Designing a minibinder against a DUF4262 domain-containing protein

The site on this DUF4262 domain-containing protein from Holophagaceae poses a problem of mixed chemistry. Its strands expose hydrophobic side chains alongside an arginine, and the surrounding loops are rich in acidic residues. A binder has to cover the nonpolar surface while accommodating the charges nearby. All structures and binding effects described here come from a prediction model, and none was measured in a laboratory.

Target sequence: MNLVASAEIPEIIAQLQVSAKEGNASILTIAQDGSPDAEGIRLQFSIDHGVVGLDWVLLGHRNVADQSRIAEMAAALGYQVEERDLEQVRYLRMTGQGIAELGTAIIRDFYGINPATRIPMLTVGFKWDPEAHWN

Starting design, an 87-residue minibinder: SAKERLERYLKKLEKMKEELEKKKEKLKSEEERERFKKKTVFVEPIIEVILDDAERIAENYPDDEEIKKIIEEIREKRGKILAIRNS

Backbone model:
């Protein structure tokens, strides 16, 4: 299990882009204070047609409940928002220049999480290297 | 409840597996198989979201045998779904 800060999202995207394999992904889990049964909020970056985008997967109560506000925020910031359905799982695909800034804005501004707070991250198809020299 | 959420995830994975199997059975050429792989590339990251959420739920009930059984079924279904895509 990896732990990252949202300030590291630019490096996460850089390593994801270098991995260059379609469907490779990085999945950040935003935890909210609450009961042990509280659902995590998921923010995913993935490669599709050579482009890293942000996926808002409609799994879990908070991702579903917040989808319209997330889409509105992304659109207001100039990102493209596309609704997709893959085998019974719906998600929003958001793309545009500087997608790392959207990810950071969601975590910091929408959910109020400090950029230095460590949050869980999974990778799909590549390994996160926290010692990489990207800035 | 925790069990209800886990069972909804398992049911969703079962449906995903069935739909992928049906589509794969209709493929007749290497070109069609390559298109299938490209169109389903996001199956893996979406399944990883499901599994991660399921494992987080299960961590709160480490001694519940029914939850352990459901999480193992989720893991097994994940493996089968990914194999469909990669075969």
């Amino acid at each position: 299990m990896n732990l990252v800060a949202s300030a590291e999202i630019p490096e996460i995207i850089a390593q994801l882009q270098v991995s260059a394999k379609e469907g490779n992904a990085s999945i950040l889990t935003i935890a909210q204070d609450g009961s042990p049964d509280a659902e995590g909020i998921r923010l995913q970056f993935s490669i599709d047609h050579g482009v890293v985008g942000l996926d808002w997967v409609l799994l879990g109560h908070r991702n579903v409940a917040d989808q319209s506000r997330i889409a509105e925020m992304a659109a207001a910031l100039g990102y493209q928002v596309e609704e997709r359905d893959l085998e019974q799982v719906r998600y929003l695909r958001m793309t545009g220049q500087g997608i790392a800034e959207l990810g950071t804005a969601i975590i910091r501004d929408f959910y109020g999480i400090n950029p230095a707070t460590r949050i869980p991250m999974l990778t799909v198809g590549f390994k996160w290297d926290p010692e990489a020299h990207w800035n | 409840s925790a069990k209800e959420r886990l069972e909804r995830y398992l049911k969703k994975l079962e449906k995903m597996k069935e739909e992928l199997e049906k589509k794969k059975e209709k493929l007749k050429s290497e070109e069609e198989r390559e298109r299938f792989k490209k169109k389903t590339v996001f199956v893996e990251p979406i399944i990883e979201v499901i599994l991660d959420d399921a494992e987080r739920i299960a961590e709160n009930y480490p001694d519940d045998e029914e939850i352990k059984k459901i999480i193992e079924e989720i893991r097994e279904k994940r493996g089968k779904i990914l194999a469909i895509r990669n075969s």

The binder's helix 1 faces target E39 and the loop around E87 and Q88, while helix 2 lies across the strands. Every edit is made in the binder, and each mutant is compared with the parent, meaning the best design so far.

Mutant 1. V41->A + P45->A, both in helix 2, strengthens predicted binding. V41 rests against target E22 and G23, and P45 against target A25, whereas the alanines only graze the surface. Elsewhere, binder R8 gains a salt bridge to target E39, and binder F42 moves from target S46 and I47 toward V89. Less bulk and a more regular helix without proline may let the binder settle differently, though neither edit can be credited alone. This mutant becomes the parent.

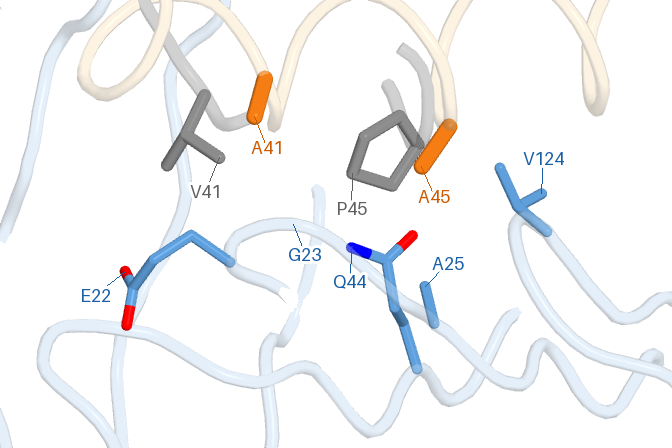
V41->A + P45->A near target E22, G23, A25, Q44 and V124, with old side chains in gray, new ones in orange and target residues in blue. Each close-up shows one of several predicted models, with close polar atoms joined by dashes; only those that persist from model to model count as bonds in the text.

Mutant 2. N60->R, late in helix 2, leaves predicted binding about the same. Both residues lie against target P36 and hydrogen bond to its backbone. The added charge finds no salt bridge, so arginine seems merely to repeat what asparagine does. The parent stays.

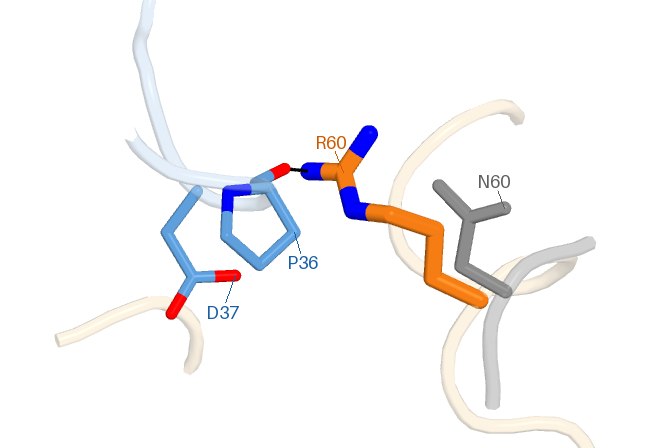
N60->R beside target P36 and D37.

Mutant 3. With F42->V in helix 2, predicted binding is essentially unchanged. The phenylalanine ring reaches target D55, L86, V89 and Y91. Valine keeps only L86 and Y91, while neighboring binder V43 picks up L86. That extra contact may offset the smaller hydrophobic side chain. The edit is not kept.

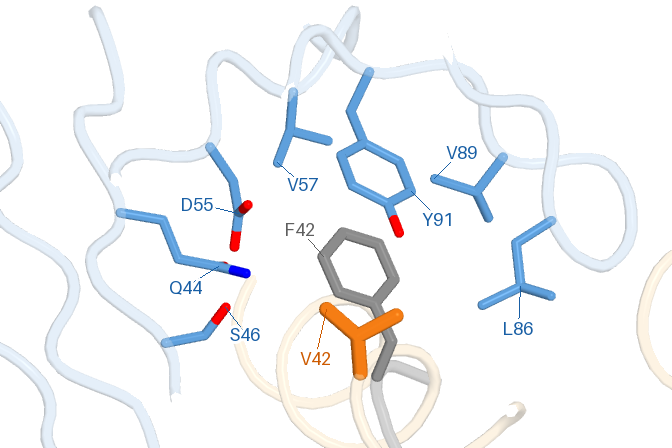
F42->V among target Q44, S46, D55, V57, L86, V89 and Y91.

Mutant 4. M16->I + D52->E, in helices 1 and 2 respectively, makes little difference to predicted binding. Isoleucine covers target V89 as methionine does. D52 only brushes target L122, and the longer glutamate reaches target M1, while binder R8 gains contact with target H61. Both edits conserve the side chain's chemistry, which may be why so little changes. Neither is carried forward.

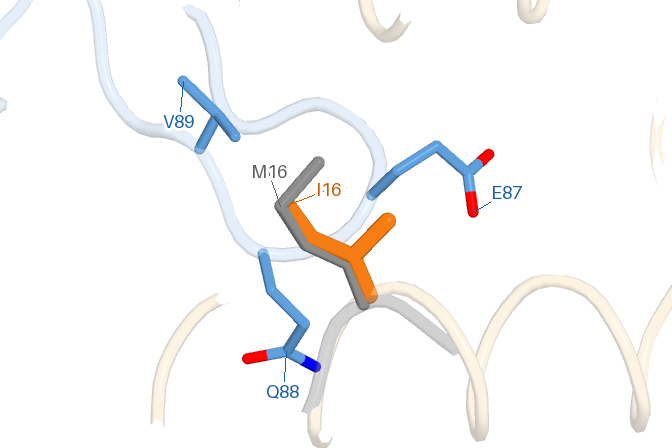
M16->I near target E87, Q88 and V89.

Mutant 5. Predicted binding holds level with E19->P in helix 1. E19 lies against target E87 and Q88, placing its negative charge close to that of E87. Proline removes the like-charge pairing but hardly reaches either residue. Any relief may be cancelled by the lost contact or by proline's strain on the helix. The parent is retained.

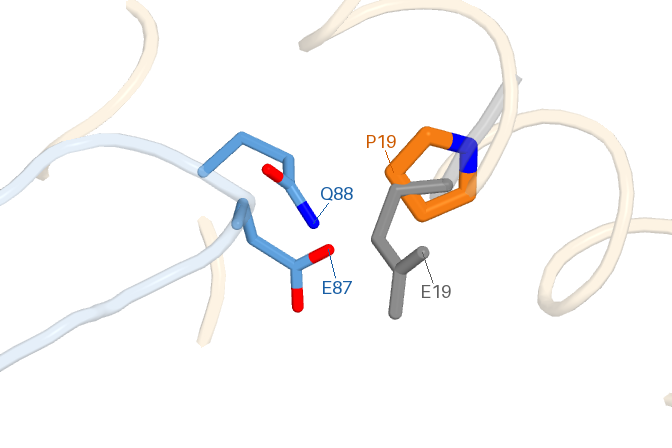
E19->P opposite target E87 and Q88.

Mutant 6. I46->E + E48->R, both in helix 2, makes predicted binding much weaker. In the parent, I46 sits on target V57 and V89, and E48 on target V124. The mutant cannot be placed reliably on the target, so its contacts are unknown. Burying a carboxylate against valines is a plausible cause, but the charge reversal at position 48 may also contribute. Both edits are dropped.

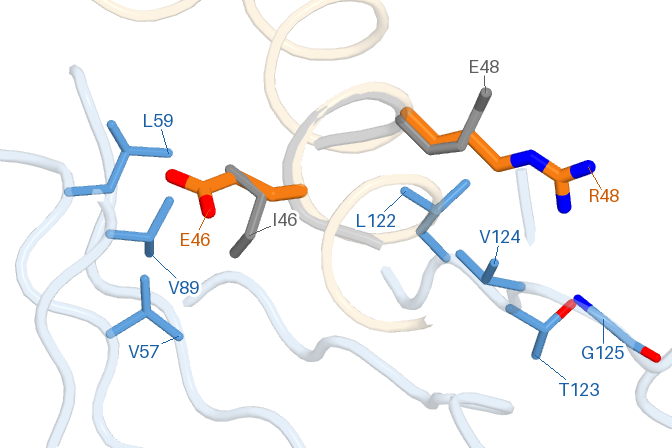
I46->E + E48->R laid onto the parent's pose, near target V57, L59, V89, L122 and V124.

Mutant 7. R5->F in helix 1 + T40->E in helix 2 gives far weaker predicted binding. R5 hydrogen bonds to the backbone of target D37 and lies along E39. Phenylalanine touches both residues but cannot make that bond. Position 40 shifts from target E87 to L86, and binder K15 and E48 lose their contacts with target Q88 and V124. Losing a positive charge and adding a negative one probably suits these acidic loops poorly, although the two effects cannot be separated. The mutant is discarded.

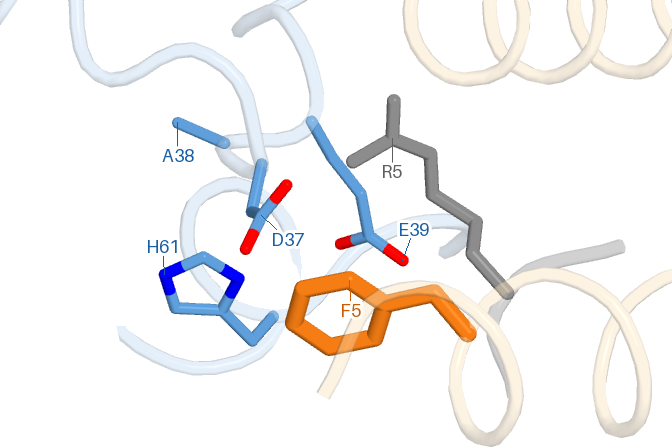
R5->F near target D37, A38, E39 and H61.

Mutant 8. D52->A in helix 2 has no appreciable effect on predicted binding. Aspartate skims target L122, and alanine skims target M1. In the starting design D52 forms a salt bridge with target R42, but the parent already lacks it, so there appears to be little to lose. The parent stays.

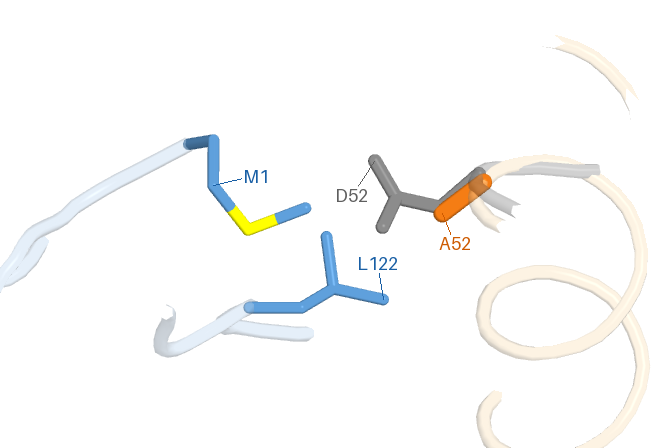
D52->A near target M1 and L122.

Mutant 9. Predicted binding weakens with R5->M in helix 1. Methionine lies against target D37 and E39 but loses arginine's hydrogen bond to the D37 backbone. The salt bridge from binder R8 to target E39 also goes, as do contacts with target E87 and Q88, and new contacts from binder D53 and R56 do not make up for this. Together with mutant 7, this suggests that the acidic loop favors a positively charged hydrogen bond donor over a nonpolar side chain. R5 is retained.

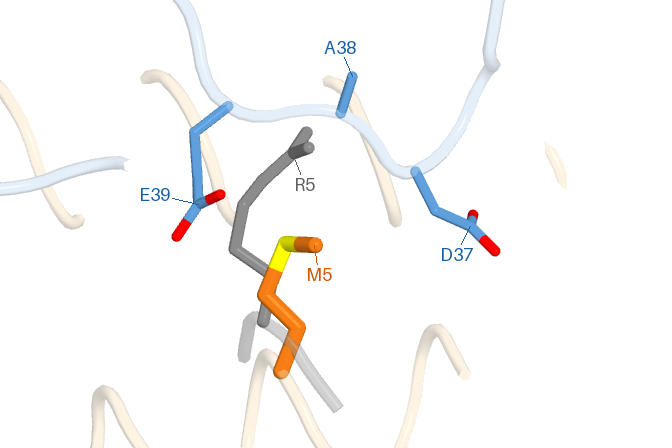
R5->M beside target D37, A38 and E39.

Mutant 10. E48->F in helix 2 results in weaker predicted binding. The ring meets target V124, as glutamate does, and finds no further partner. Binder R5 and Y9 gain polar contacts with target E39, but R8 loses its salt bridge there, and binder T40 and Y61 leave target E87 and D37. The local contacts do not explain the decline, which may reflect a shift across the interface. The edit is dropped.

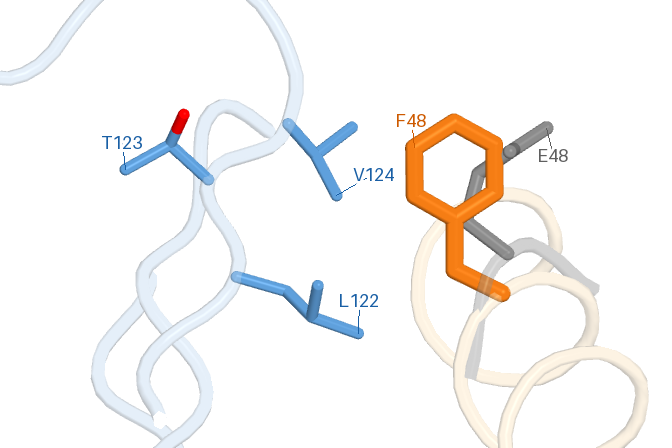
E48->F near target L122, T123 and V124.

Mutant 11. R56->L + Y61->K, in helix 2 and the following loop, weakens predicted binding. R56 makes only glancing contact with target P36, A38 and E39, and leucine just brushes A38. Y61 lies against target D37 and hydrogen bonds to it, while lysine forms a salt bridge instead. Binder R5 replaces R8 in pairing with target E39, K12 replaces Y9 on target L59, and K15 leaves target Q88. An exposed salt bridge may be a poor trade for tyrosine's fit, but the leucine could equally be responsible. Neither edit is kept.

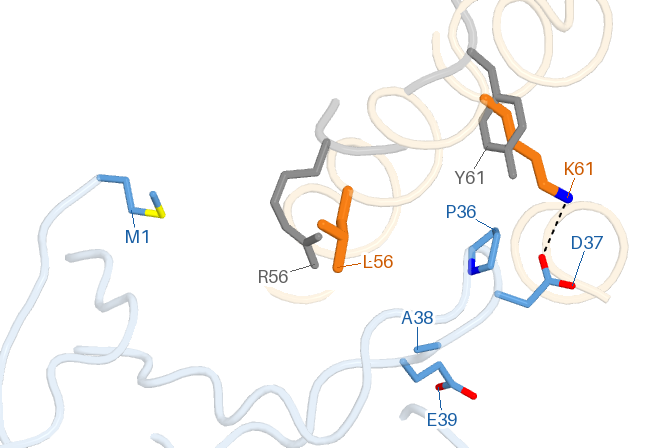
R56->L + Y61->K near target M1, P36, D37, A38 and E39.

Mutant 12. With A41->L in helix 2, predicted binding is weaker. Leucine presses against target E22 and G23, which alanine scarcely reaches. At the far end of the helix, binder N60 loses its hydrogen bond to the target P36 backbone and binder Y61 lets go of target D37. Bulk at position 41 may lever that end away, an idea consistent with mutant 1. Alanine stays.

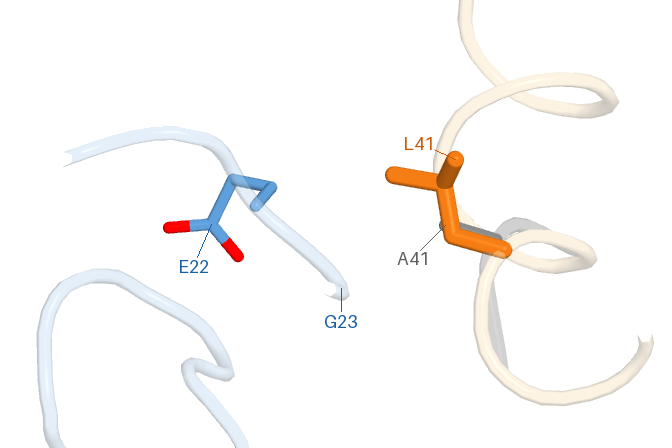
A41->L beside target E22 and G23.

Mutant 13. Y9->E in helix 1 + A41->V in helix 2 leaves predicted binding far weaker. Y9 hydrogen bonds to target R42 and covers L59. Glutamate does neither and puts a negative charge near target E39, which loses its salt bridge to binder R8. Valine restores closer contact with target E22 and G23, while binder K12 and M16 lose their holds on target Q88 and V89. Charge repulsion, the missing ring and renewed bulk at position 41 could all contribute. The parent is retained.

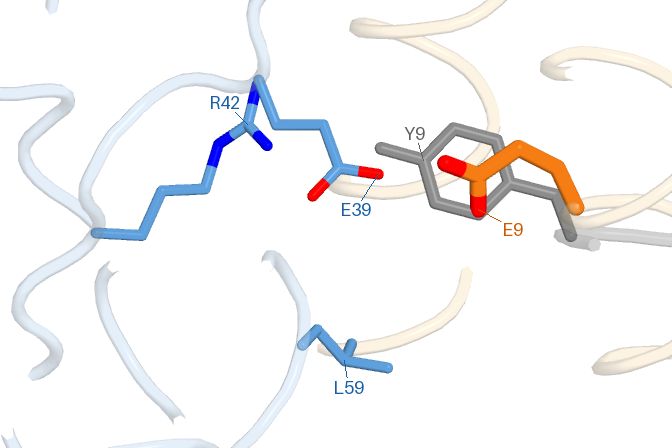
Y9->E near target E39, R42 and L59.

Mutant 14. R56->K in helix 2 produces no real change in predicted binding. Arginine's light contact with target P36, A38 and E39 gives way to an equally light one with target M1. The charge is conserved and neither side chain is firmly engaged, which probably explains the tolerance. The edit is not carried forward.

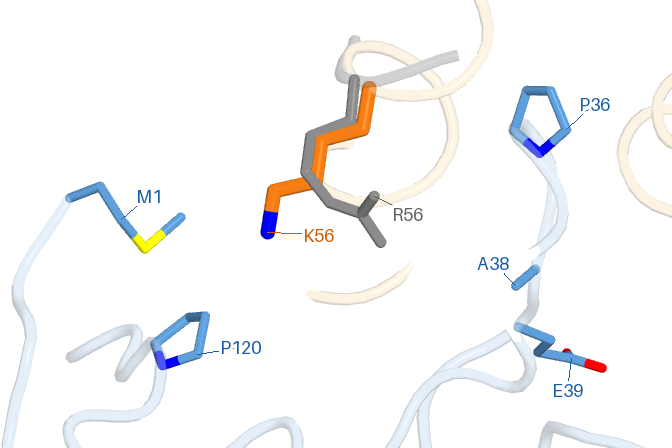
R56->K near target M1, P36, A38, E39 and P120.

Mutant 15. Predicted binding is stronger with E19->S in helix 1. Glutamate lies against target E87 and Q88, close to a like charge on E87. Serine stays in contact with E87 and hydrogen bonds to it. Proline also removes the charge but brings no gain, so the benefit probably comes from replacing repulsion with a favorable polar contact while preserving the helix. This mutant becomes the parent.

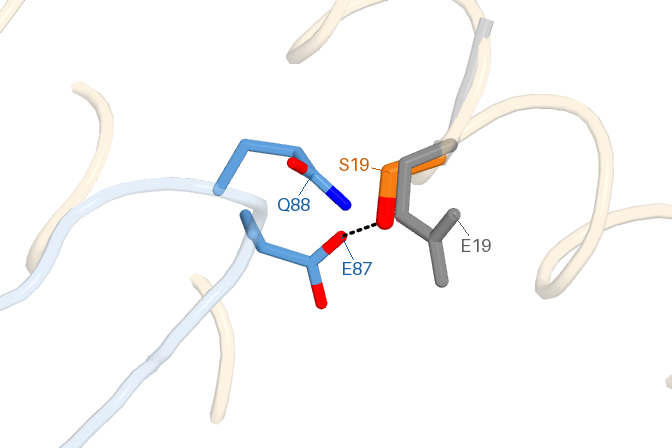
E19->S opposite target E87 and Q88.

Mutant 16. E44->R in helix 2 keeps predicted binding about where it is. Glutamate only grazes target V124, whereas arginine hydrogen bonds to target N24. Such a bond at the edge of the interface may be worth little more than the bonds to water it replaces. The parent stays.

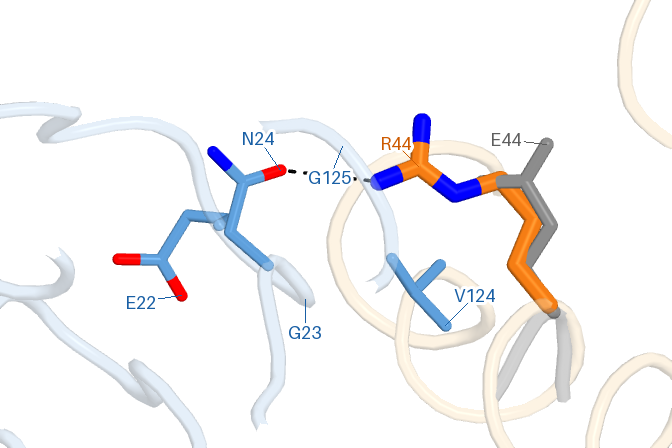
E44->R near target E22, G23, N24, V124 and G125.

The best design overall is mutant 15, which carries E19->S + V41->A + P45->A. Its predicted binding is far stronger than that of the starting design, and its interface is modelled with confidence.

Final sequence: SAKERLERYLKKLEKMKESLEKKKEKLKSEEERERFKKKTAFVEAIIEVILDDAERIAENYPDDEEIKKIIEEIREKRGKILAIRNS

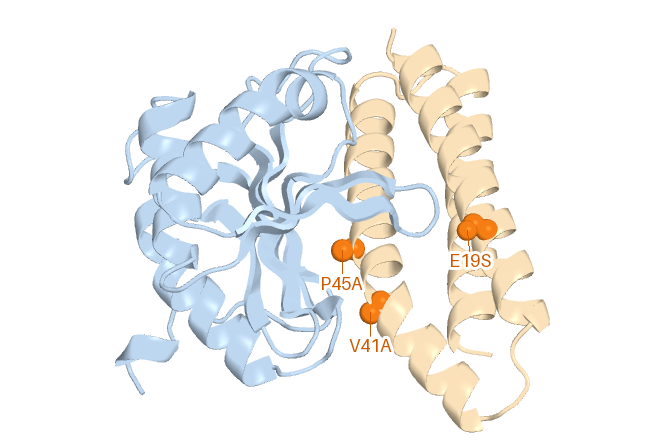
The final complex, with the target in pale blue, the binder in pale orange and the side chains that differ from the start as orange spheres.

On the target's strands, the predictions favor hydrophobic cover. Binder F42, I46 and M16 gather around target V89, with V49 on target I27 and Y9 and I50 on target L59. Valine is tolerated at binder position 42 and, in a paired edit, isoleucine at 16. Alanine is favored at 41, facing target E22 and G23, and accompanies alanine at 45, though the latter is never tested alone.

At the acidic loops, the predictions favor positive charges and hydrogen bond donors. Binder R5 bonds to the target D37 backbone, R8 pairs with target E39, K12 bonds to the target Q88 backbone, and S19 and K23 engage target E87. Binder D53 supplies the opposite charge for target R42. Binder positions 44, 52, 56 and 60 accept the single substitutions tried without predicted gain.

The predictions argue against a nonpolar residue at binder position 5, bulk at 41, phenylalanine at 48 and glutamate at 19. Glutamate at 9, 40 or 46 also looks risky, although each appears only alongside a second edit.